Mutating a nanobody against a Methanofollis fontis DUF4878 protein

The target is a DUF4878 domain-containing protein from Methanofollis fontis, possibly just one domain of it. The site combines an exposed strand, neighboring helices and the end of the chain.

Target sequence: MNEDAIWDLLSADAQSKESKDSIYNTIYGIYSQGTKPYDYEITNIDETGAKAIVYVSIKSKVQGYKITSDLEVPFVFEDETWKIDDFVVLI

Starting nanobody: QVQLQESGGGLVQPGGSLRLSCAASGSIPNFVRMGWYRQAPGKQRELVAAINIGGNTMYADSVKGRFTISRDNAKNTVYLQMNSLKPEDTAVYYCTAYDFRRGVEYWGQGTQVTVSS

Backbone model:
């Protein structure tokens, strides 16, 4: 996974709360746990002006069992694109 | 040093309910993710449920709809409400807490849940 690409998906506010190293370590840790996403569904989008919340349900396989994650992912429109406005809510 | 203390386990009949609690103590007041794993004899440990600081949840499909995870960030405490319990839910349940900034996951000593008639 390319940590610079993930970093560039974060808003300026989200970047101010994190570091590239901490994001890299978190993503690498998730990969090493053997969790494999296999399906997702956007169940709702609440958009108001330059802000949005995307509701996502993610199905993953782990060795011997399956899990479902329900996420509210905040976005903000900045620099002519939508950026993720908080990283820690994804983990 | 961080310590996690589980409580609320016990013996219950099939169809019954239990509520697990886990309080974190020590120098880290807030964790990004807290949750529960379980392990039955002779089986691998599996995630039961997790909840992050923003309230986003994760459940094993085998418990989704029957178990509800919640947390109180001010108390550094996570709860697992277990309804409609089945014998296959019998296991030791371990509380976990993830410190994102240190990259460290903490584990409690575990609490036994037994579902048997």
């Amino acid at each position: 996974m390319n940590e610079d690409a993930i970093w560039d998906l974060l808003s300026a506010d989200a970047q101010s709360k994190e570091s590239k190293d901490s994001i890299y370590n978190t993503i690498y840790g998730i990969y090493s746990q053997g969790t494999k996403p296999y399906d997702y569904e956007i169940t709702n989008i609440d958009e108001t002006g330059a802000k949005a919340i995307v509701y996502v349900s993610i199905k993953s396989k782990v060795q011997g069992y399956k899990i479902t994650s329900d996420l509210e992912v905040p976005f903000v429109f900045e620099d002519e694109t939508w950026k993720i406005d908080d990283f820690v809510v994804l983990i | 040093q961080v310590q996690l203390q589980e409580s609320g386990g016990g013996l219950v009949q099939p169809g019954g309910s239990l509520r697990l609690s886990c309080a974190a103590s020590g120098s880290i007041p807030n964790f990004v993710r807290m949750g529960w794993y379980r392990q039955a004899p002779g089986k691998q440990r599996e995630l039961v449920a997790a909840i992050n600081i923003g309230g986003n949840t994760m459940y094993a499909d085998s418990v989704k709809g029957r178990f509800t995870i919640s947390r109180d960030n001010a108390k550094n405490t996570v709860y697992l409400q277990m309804n409609s319990l089945k014998p296959e839910d019998t296991a030791v349940y371990y509380c976990t807490a993830y410190d994102f900034r240190r990259g460290v996951e903490y584990w409690g000593q575990g609490t036994q849940v037994t579902v048997s008639s």

All structures and mutation effects here come from computer prediction, and none is measured. Numbering runs sequentially along each chain, without an antibody scheme. Mutations are always in the nanobody, and each design is compared with the parent sequence, meaning the best so far.

1. N52->F, G54->A and F100->T come first. In CDR2, N52 hydrogen-bonds to the target's V89 backbone and G54 grazes V89. In CDR3, F100 lies against target E18, S22, T26, F87, V88 and I91. Predicted binding afterward is weaker. F52 and A54 find hydrophobic contacts, but the hydrogen bond disappears and T100 reaches only T26 and I91. Either loss could matter.

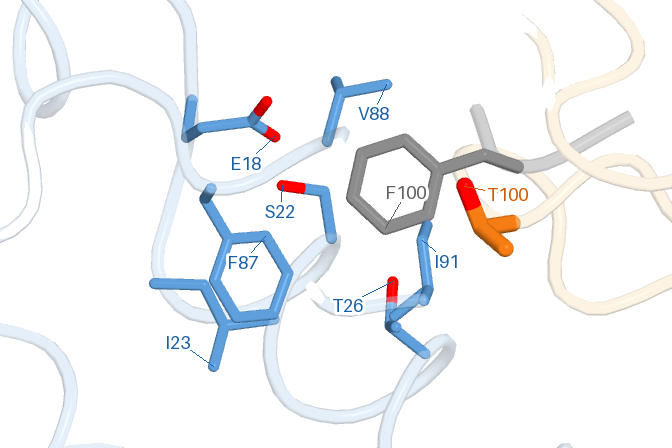
F100->T near target T26, F87 and I91, with the old side chain gray, the new one orange and target residues blue. These views use one predicted model apiece and draw its polar contacts as dashes; some don't hold up in repeat predictions, and the text doesn't count them.

2. Next are R33->K and R101->W. R33, in CDR1, hydrogen-bonds to the target's I91 backbone, while R101, in CDR3, brushes target K17 and E18. The way I read the prediction, this is a loss for binding. W101 settles against target V88, but K33 only rests on I91, perhaps because the shorter lysine cannot reproduce arginine's bond.

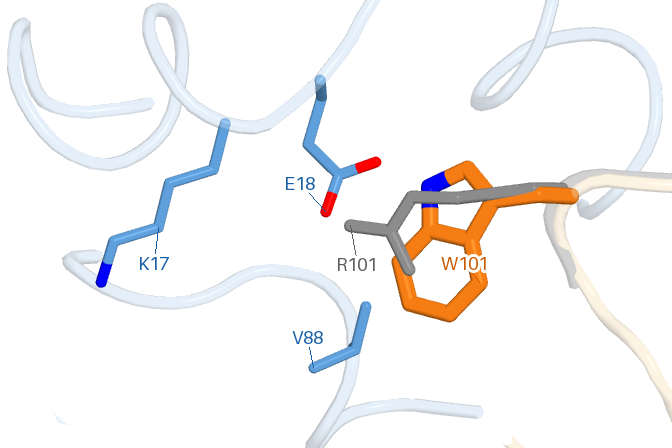
R101->W with target K17, E18 and V88.

3. This design combines I53->Y, Y59->A and Y98->I. I53 skims target V88, Y59 pairs backbones with target T68, and Y98 skims target T26 and I91. The nanobody is predicted to bind on par with the parent sequence. Y53 and I98 touch little, and A59 keeps the pairing, which needs no particular side chain.

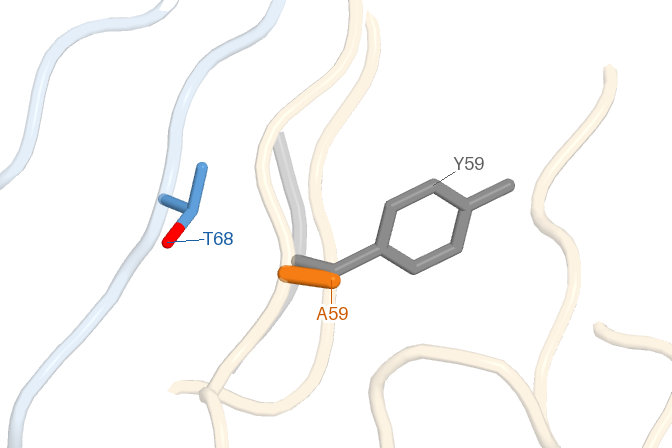
Y59->A beside target T68.

4. Here N56->W joins F100->T. N56, in CDR2, rests on target L71 and hydrogen-bonds to the E72 and V89 backbones, while F100 covers the helical patch. The computed binding verdict is strongly unfavorable. W56 contacts L71, V89 and I91 but drops the E72 bond, and T100 keeps only I91. Bulk at 56 may fit poorly, though the two effects are not separated.

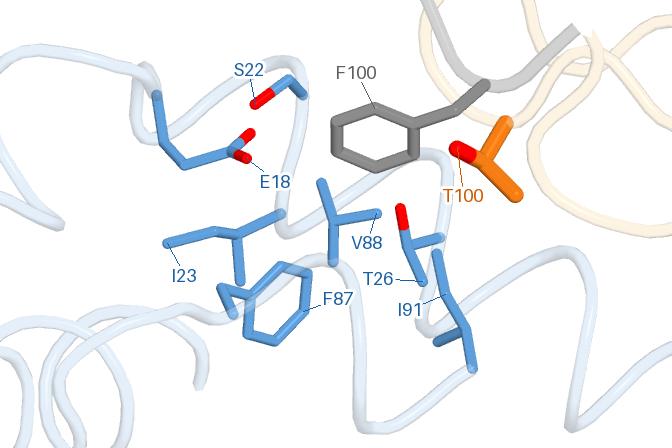
F100->T with target S22, T26, F87, V88 and I91.

5. I53->L and Y98->P replace light contacts with target V88 and with T26 and I91, respectively. With both, the complex is expected to be less stable. The new residues engage little, and the nanobody's framework L47 loses its hold on target Y65. Proline may distort CDR3 and shift the pose.

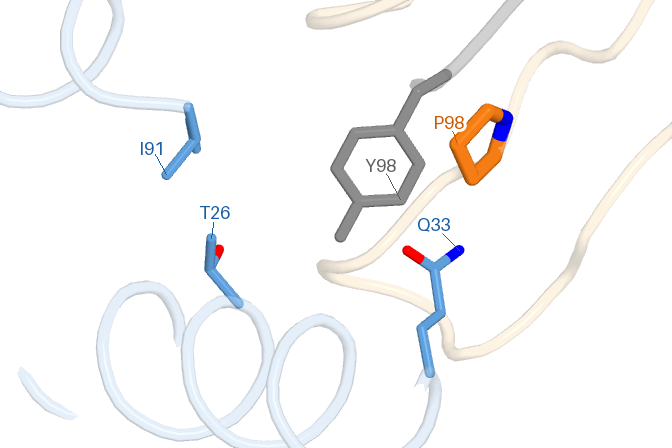
Y98->P with target T26, Q33 and I91.

6. N56->P and F100->W alter the asparagine bridging target E72 and V89 and the ring on the helical patch. Modelled binding is much weaker. The prediction finds no reliable arrangement, so there are no contacts to interpret. Proline cannot donate hydrogen bonds and tryptophan needs more room, and either could contribute.

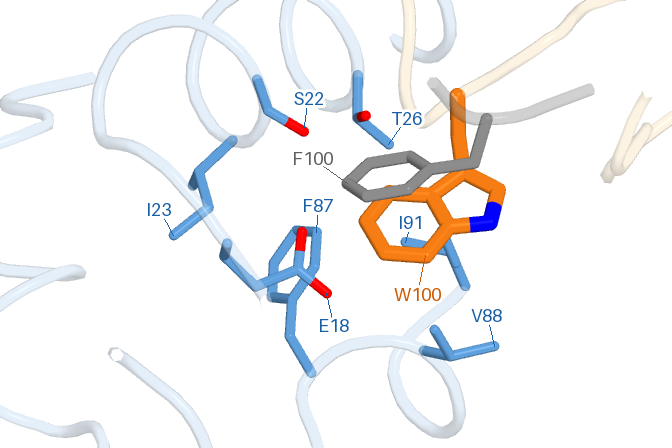
F100->W with target E18, S22, T26 and F87.

7. I53->L comes with G54->R, at positions that only graze target V88 and V89. As I see the prediction, this is a non-event for binding. R54 forms a salt bridge with target D86 and lies against V89, but the nanobody's V32 and F100 let go of V88. The gains and losses may cancel.

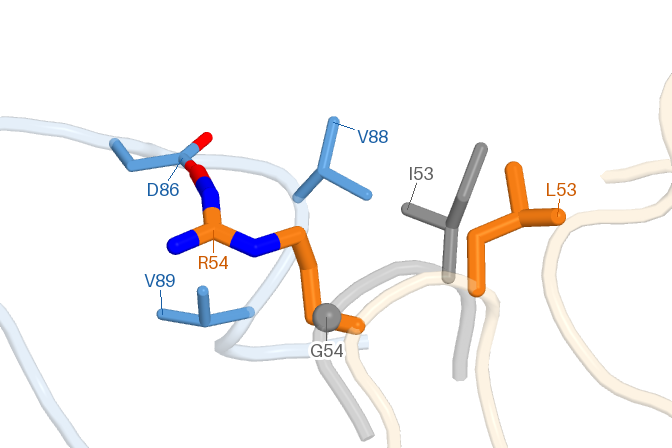
G54->R and I53->L near target D86, V88 and V89.

8. Y59->T and F100->D change the residue paired with target T68 and the ring on the helical patch. Computed binding stays about level with the parent sequence. T59 keeps the pairing. D100 sits near the target's like-charged E18, yet its backbone bonds to N25, and the nanobody's Y37 and N52 gain bonds to target Q33 and V88. Polar contacts can apparently compensate for the ring.

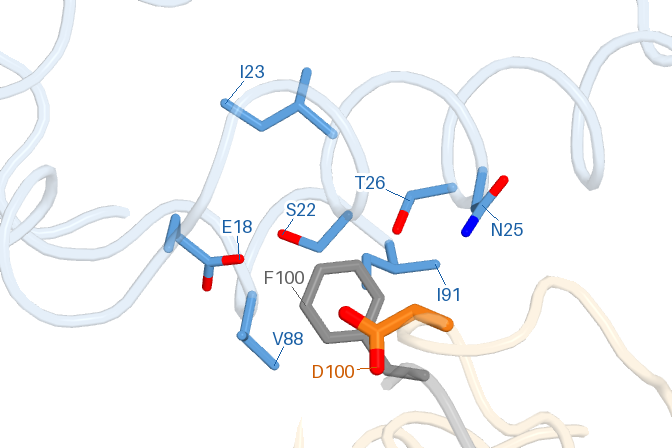
F100->D with target E18, S22, N25 and T26.

9. M58->K changes a CDR2 methionine lying on target I67 and S69. The predicted verdict is very unfavorable, and no dependable pose emerges. My inference is that a long, charged side chain is costly to bury against this strand.

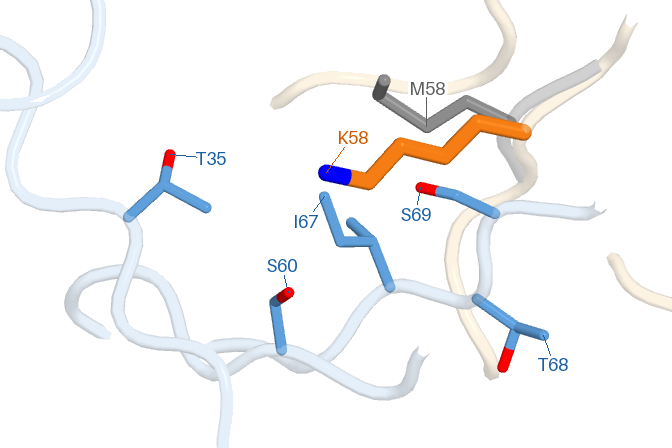
M58->K laid onto the parent's pose, near target I67, T68 and S69.

10. R33->H replaces the arginine bonded to the target's I91 backbone. The modelled complex becomes less stable. H33 keeps that bond, while the nanobody's V32, N52 and F100 lose contact with target V88, V89 and E18, respectively. Since lysine also features in a weaker prediction, arginine's reach may help seat the surrounding loops.

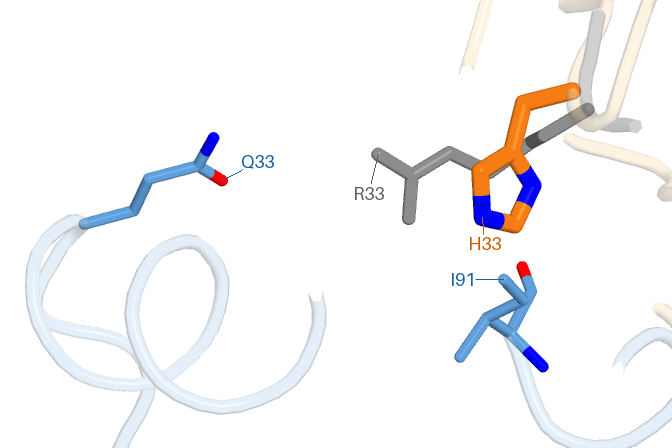
R33->H with target Q33 and I91.

11. N56->Y changes only the asparagine that touches target L71, E72 and V89. Binding is predicted to be far weaker, with no trustworthy pose. Taken with the tryptophan and proline designs, this suggests a tight spot suited to a small polar side chain.

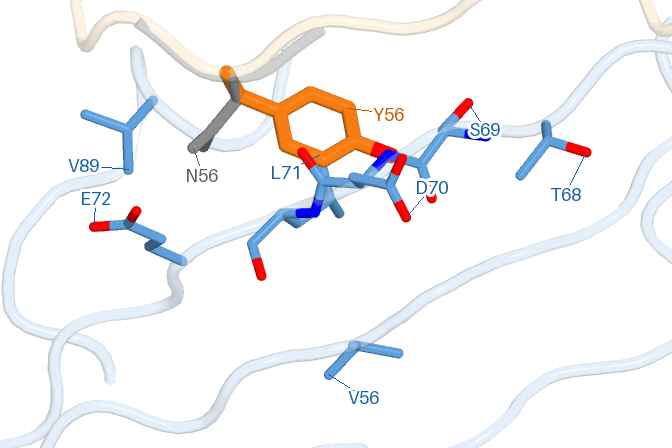
N56->Y laid onto the parent's pose, near target L71, E72 and V89.

12. T57->R alters a CDR2 residue whose backbone pairs with target D70. To me, the prediction shows essentially no change in binding. R57 keeps the pairing and forms no salt bridge, so a nearby opposite charge is evidently no guarantee of one.

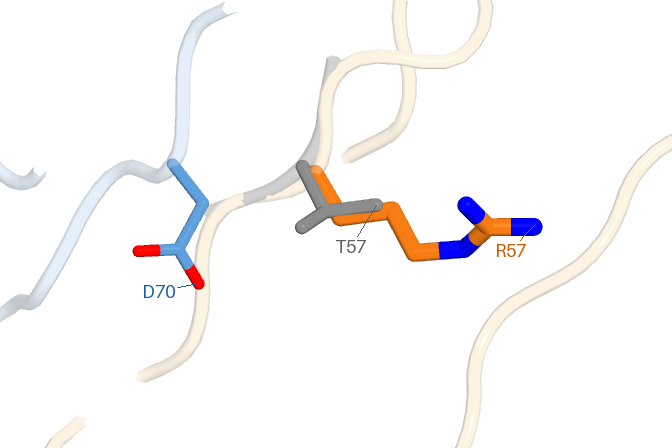
T57->R beside target D70.

13. G54->R, M58->A and R101->G arrive together. G54 grazes target V89, M58 lies on I67 and S69, and R101 brushes K17 and E18. Predicted binding is superior, and this becomes the parent sequence. R54 bridges to target D86 and covers V88 and V89, A58 keeps only S69, and G101 touches little. The nanobody's N52 gains a bond to the V88 backbone. Less bulk at 58 may let CDR2 settle closer.

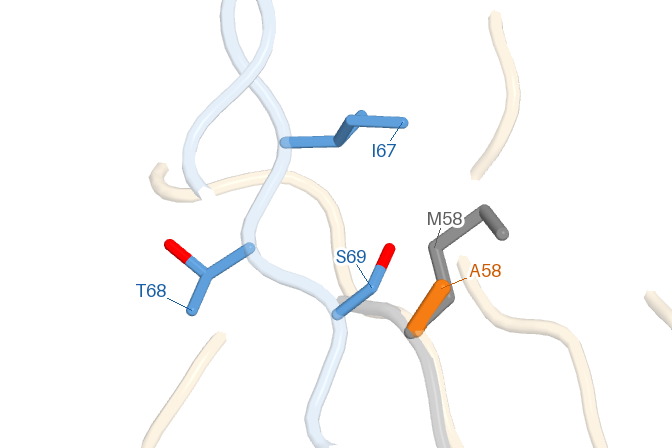
M58->A with target I67, T68 and S69.

14. R54->G and A58->M restore two original residues while keeping G101. Going in, R54 holds target D86, V88 and V89, and A58 touches S69. The computed binding verdict is unfavorable. M58 regains I67, but the salt bridge and N52's bond to V88 vanish. So R54 and A58 appear to help as a pair, with their individual shares unresolved.

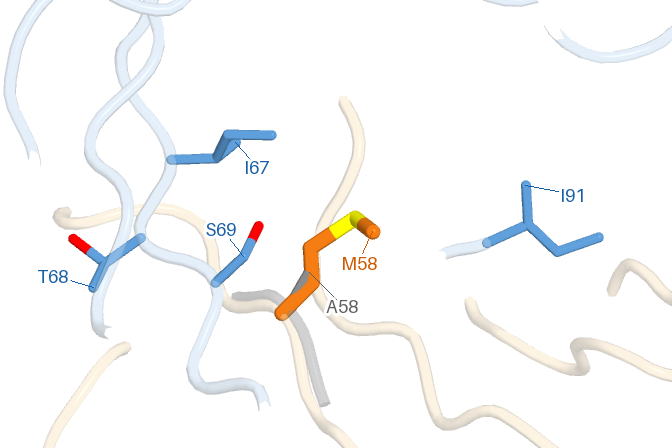
A58->M with target I67, T68, S69 and I91.

15. Y59->R and F100->H revisit the backbone partner of target T68 and the ring spanning the helical patch. The complex is predicted to be more stable, and both mutations carry forward. R59 keeps the pairing, adds another bond to T68 and takes over the salt bridge to target D70 from the nanobody's K64. H100 hydrogen-bonds to target E18 and still touches I91. Both plausibly suit their acidic neighbors, though neither is tested alone.

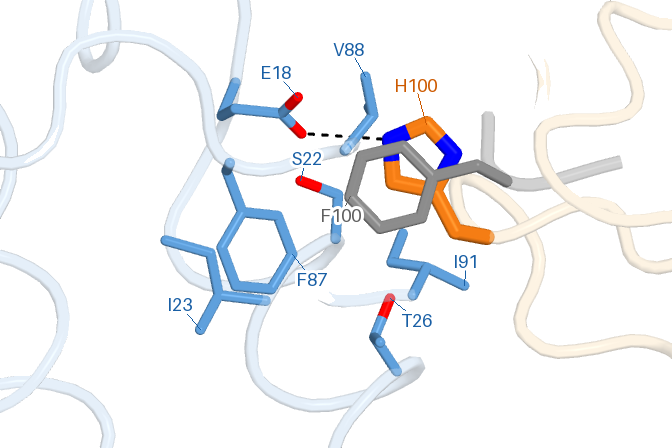
F100->H with target E18, S22, F87 and I91.

16. I53->G and G103->L follow. I53 now packs against target V88, and G103, in CDR3, just reaches target N25. Expected binding is weaker. L103 contacts N25, but G53 holds nothing, and the nanobody's N52 and R54 lose their V88 contacts. Isoleucine may be bracing CDR2, although leucine could also disturb CDR3.

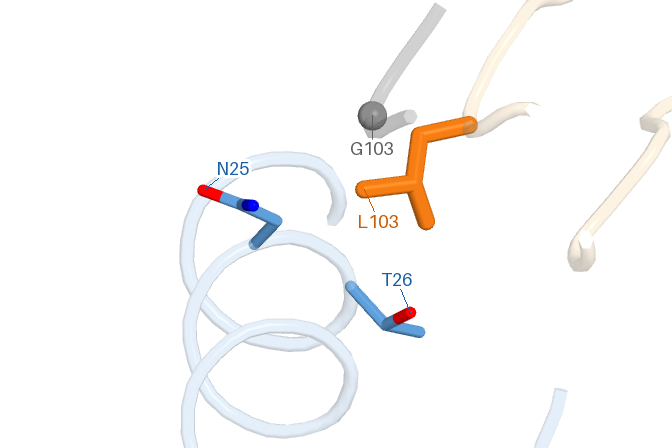
G103->L near target N25 and T26.

17. Y98->F removes the hydroxyl from a CDR3 tyrosine that bonds to the target's N25 and T26 backbones and touches I91. I read the prediction as a gain for binding, and the mutation is kept. F98 rests on T26, while the nanobody's H100 gains a backbone bond to N25 and contact with F87. Losing the hydroxyl may let the loop seat better.

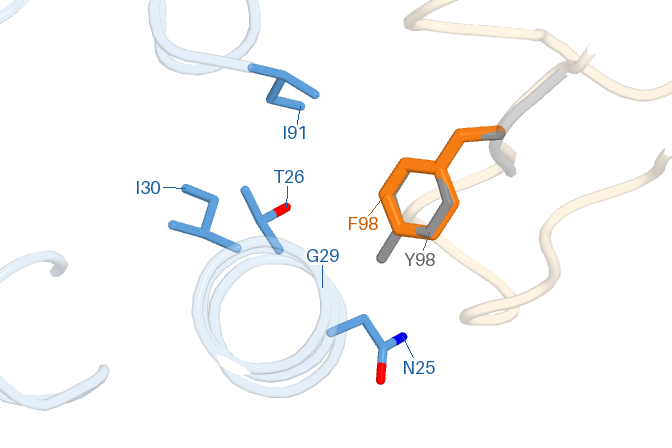
Y98->F with target N25, T26, G29, I30 and I91.

The best design overall is design 17, carrying G54->R, M58->A, Y59->R, Y98->F, F100->H and R101->G. Its modelled interface is confident, and it is predicted to bind far better than the start.

Final nanobody: QVQLQESGGGLVQPGGSLRLSCAASGSIPNFVRMGWYRQAPGKQRELVAAINIRGNTARADSVKGRFTISRDNAKNTVYLQMNSLKPEDTAVYYCTAFDHGRGVEYWGQGTQVTVSS

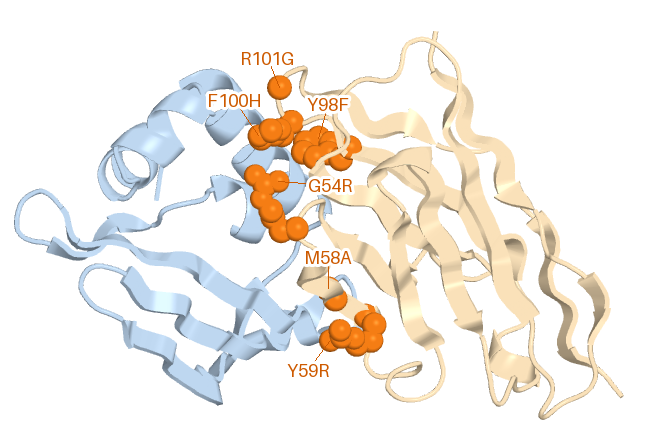
The final complex, with the target pale blue, the nanobody pale orange and the changed side chains as orange spheres.

For this target, the predictions favor backbone pairing from nanobody positions 57, 59 and 61 to target D70, T68 and K66, with framework L47 against Y65 and I67. The side chain at 57 seems to matter little. The best combination has a small alanine at 58 and arginines at 54 and 59 to meet target D86 and D70.

At the target's hydrophobic tail, they favor keeping the nanobody's V32 and I53 against V88, N52 bonded to the V88 and V89 backbones, and R33 reaching I91. Along the target's helix, they favor phenylalanine at 98 on T26 and, as part of the best combination, histidine at 100 toward E18 and glycine at 101.

Keep asparagine at 56, beside target L71. The clearest things to avoid are tyrosine there, lysine at 58 and histidine at 33. Tryptophan or proline at 56, proline at 98, lysine at 33 and glycine at 53 also look risky, though each appears only alongside another mutation.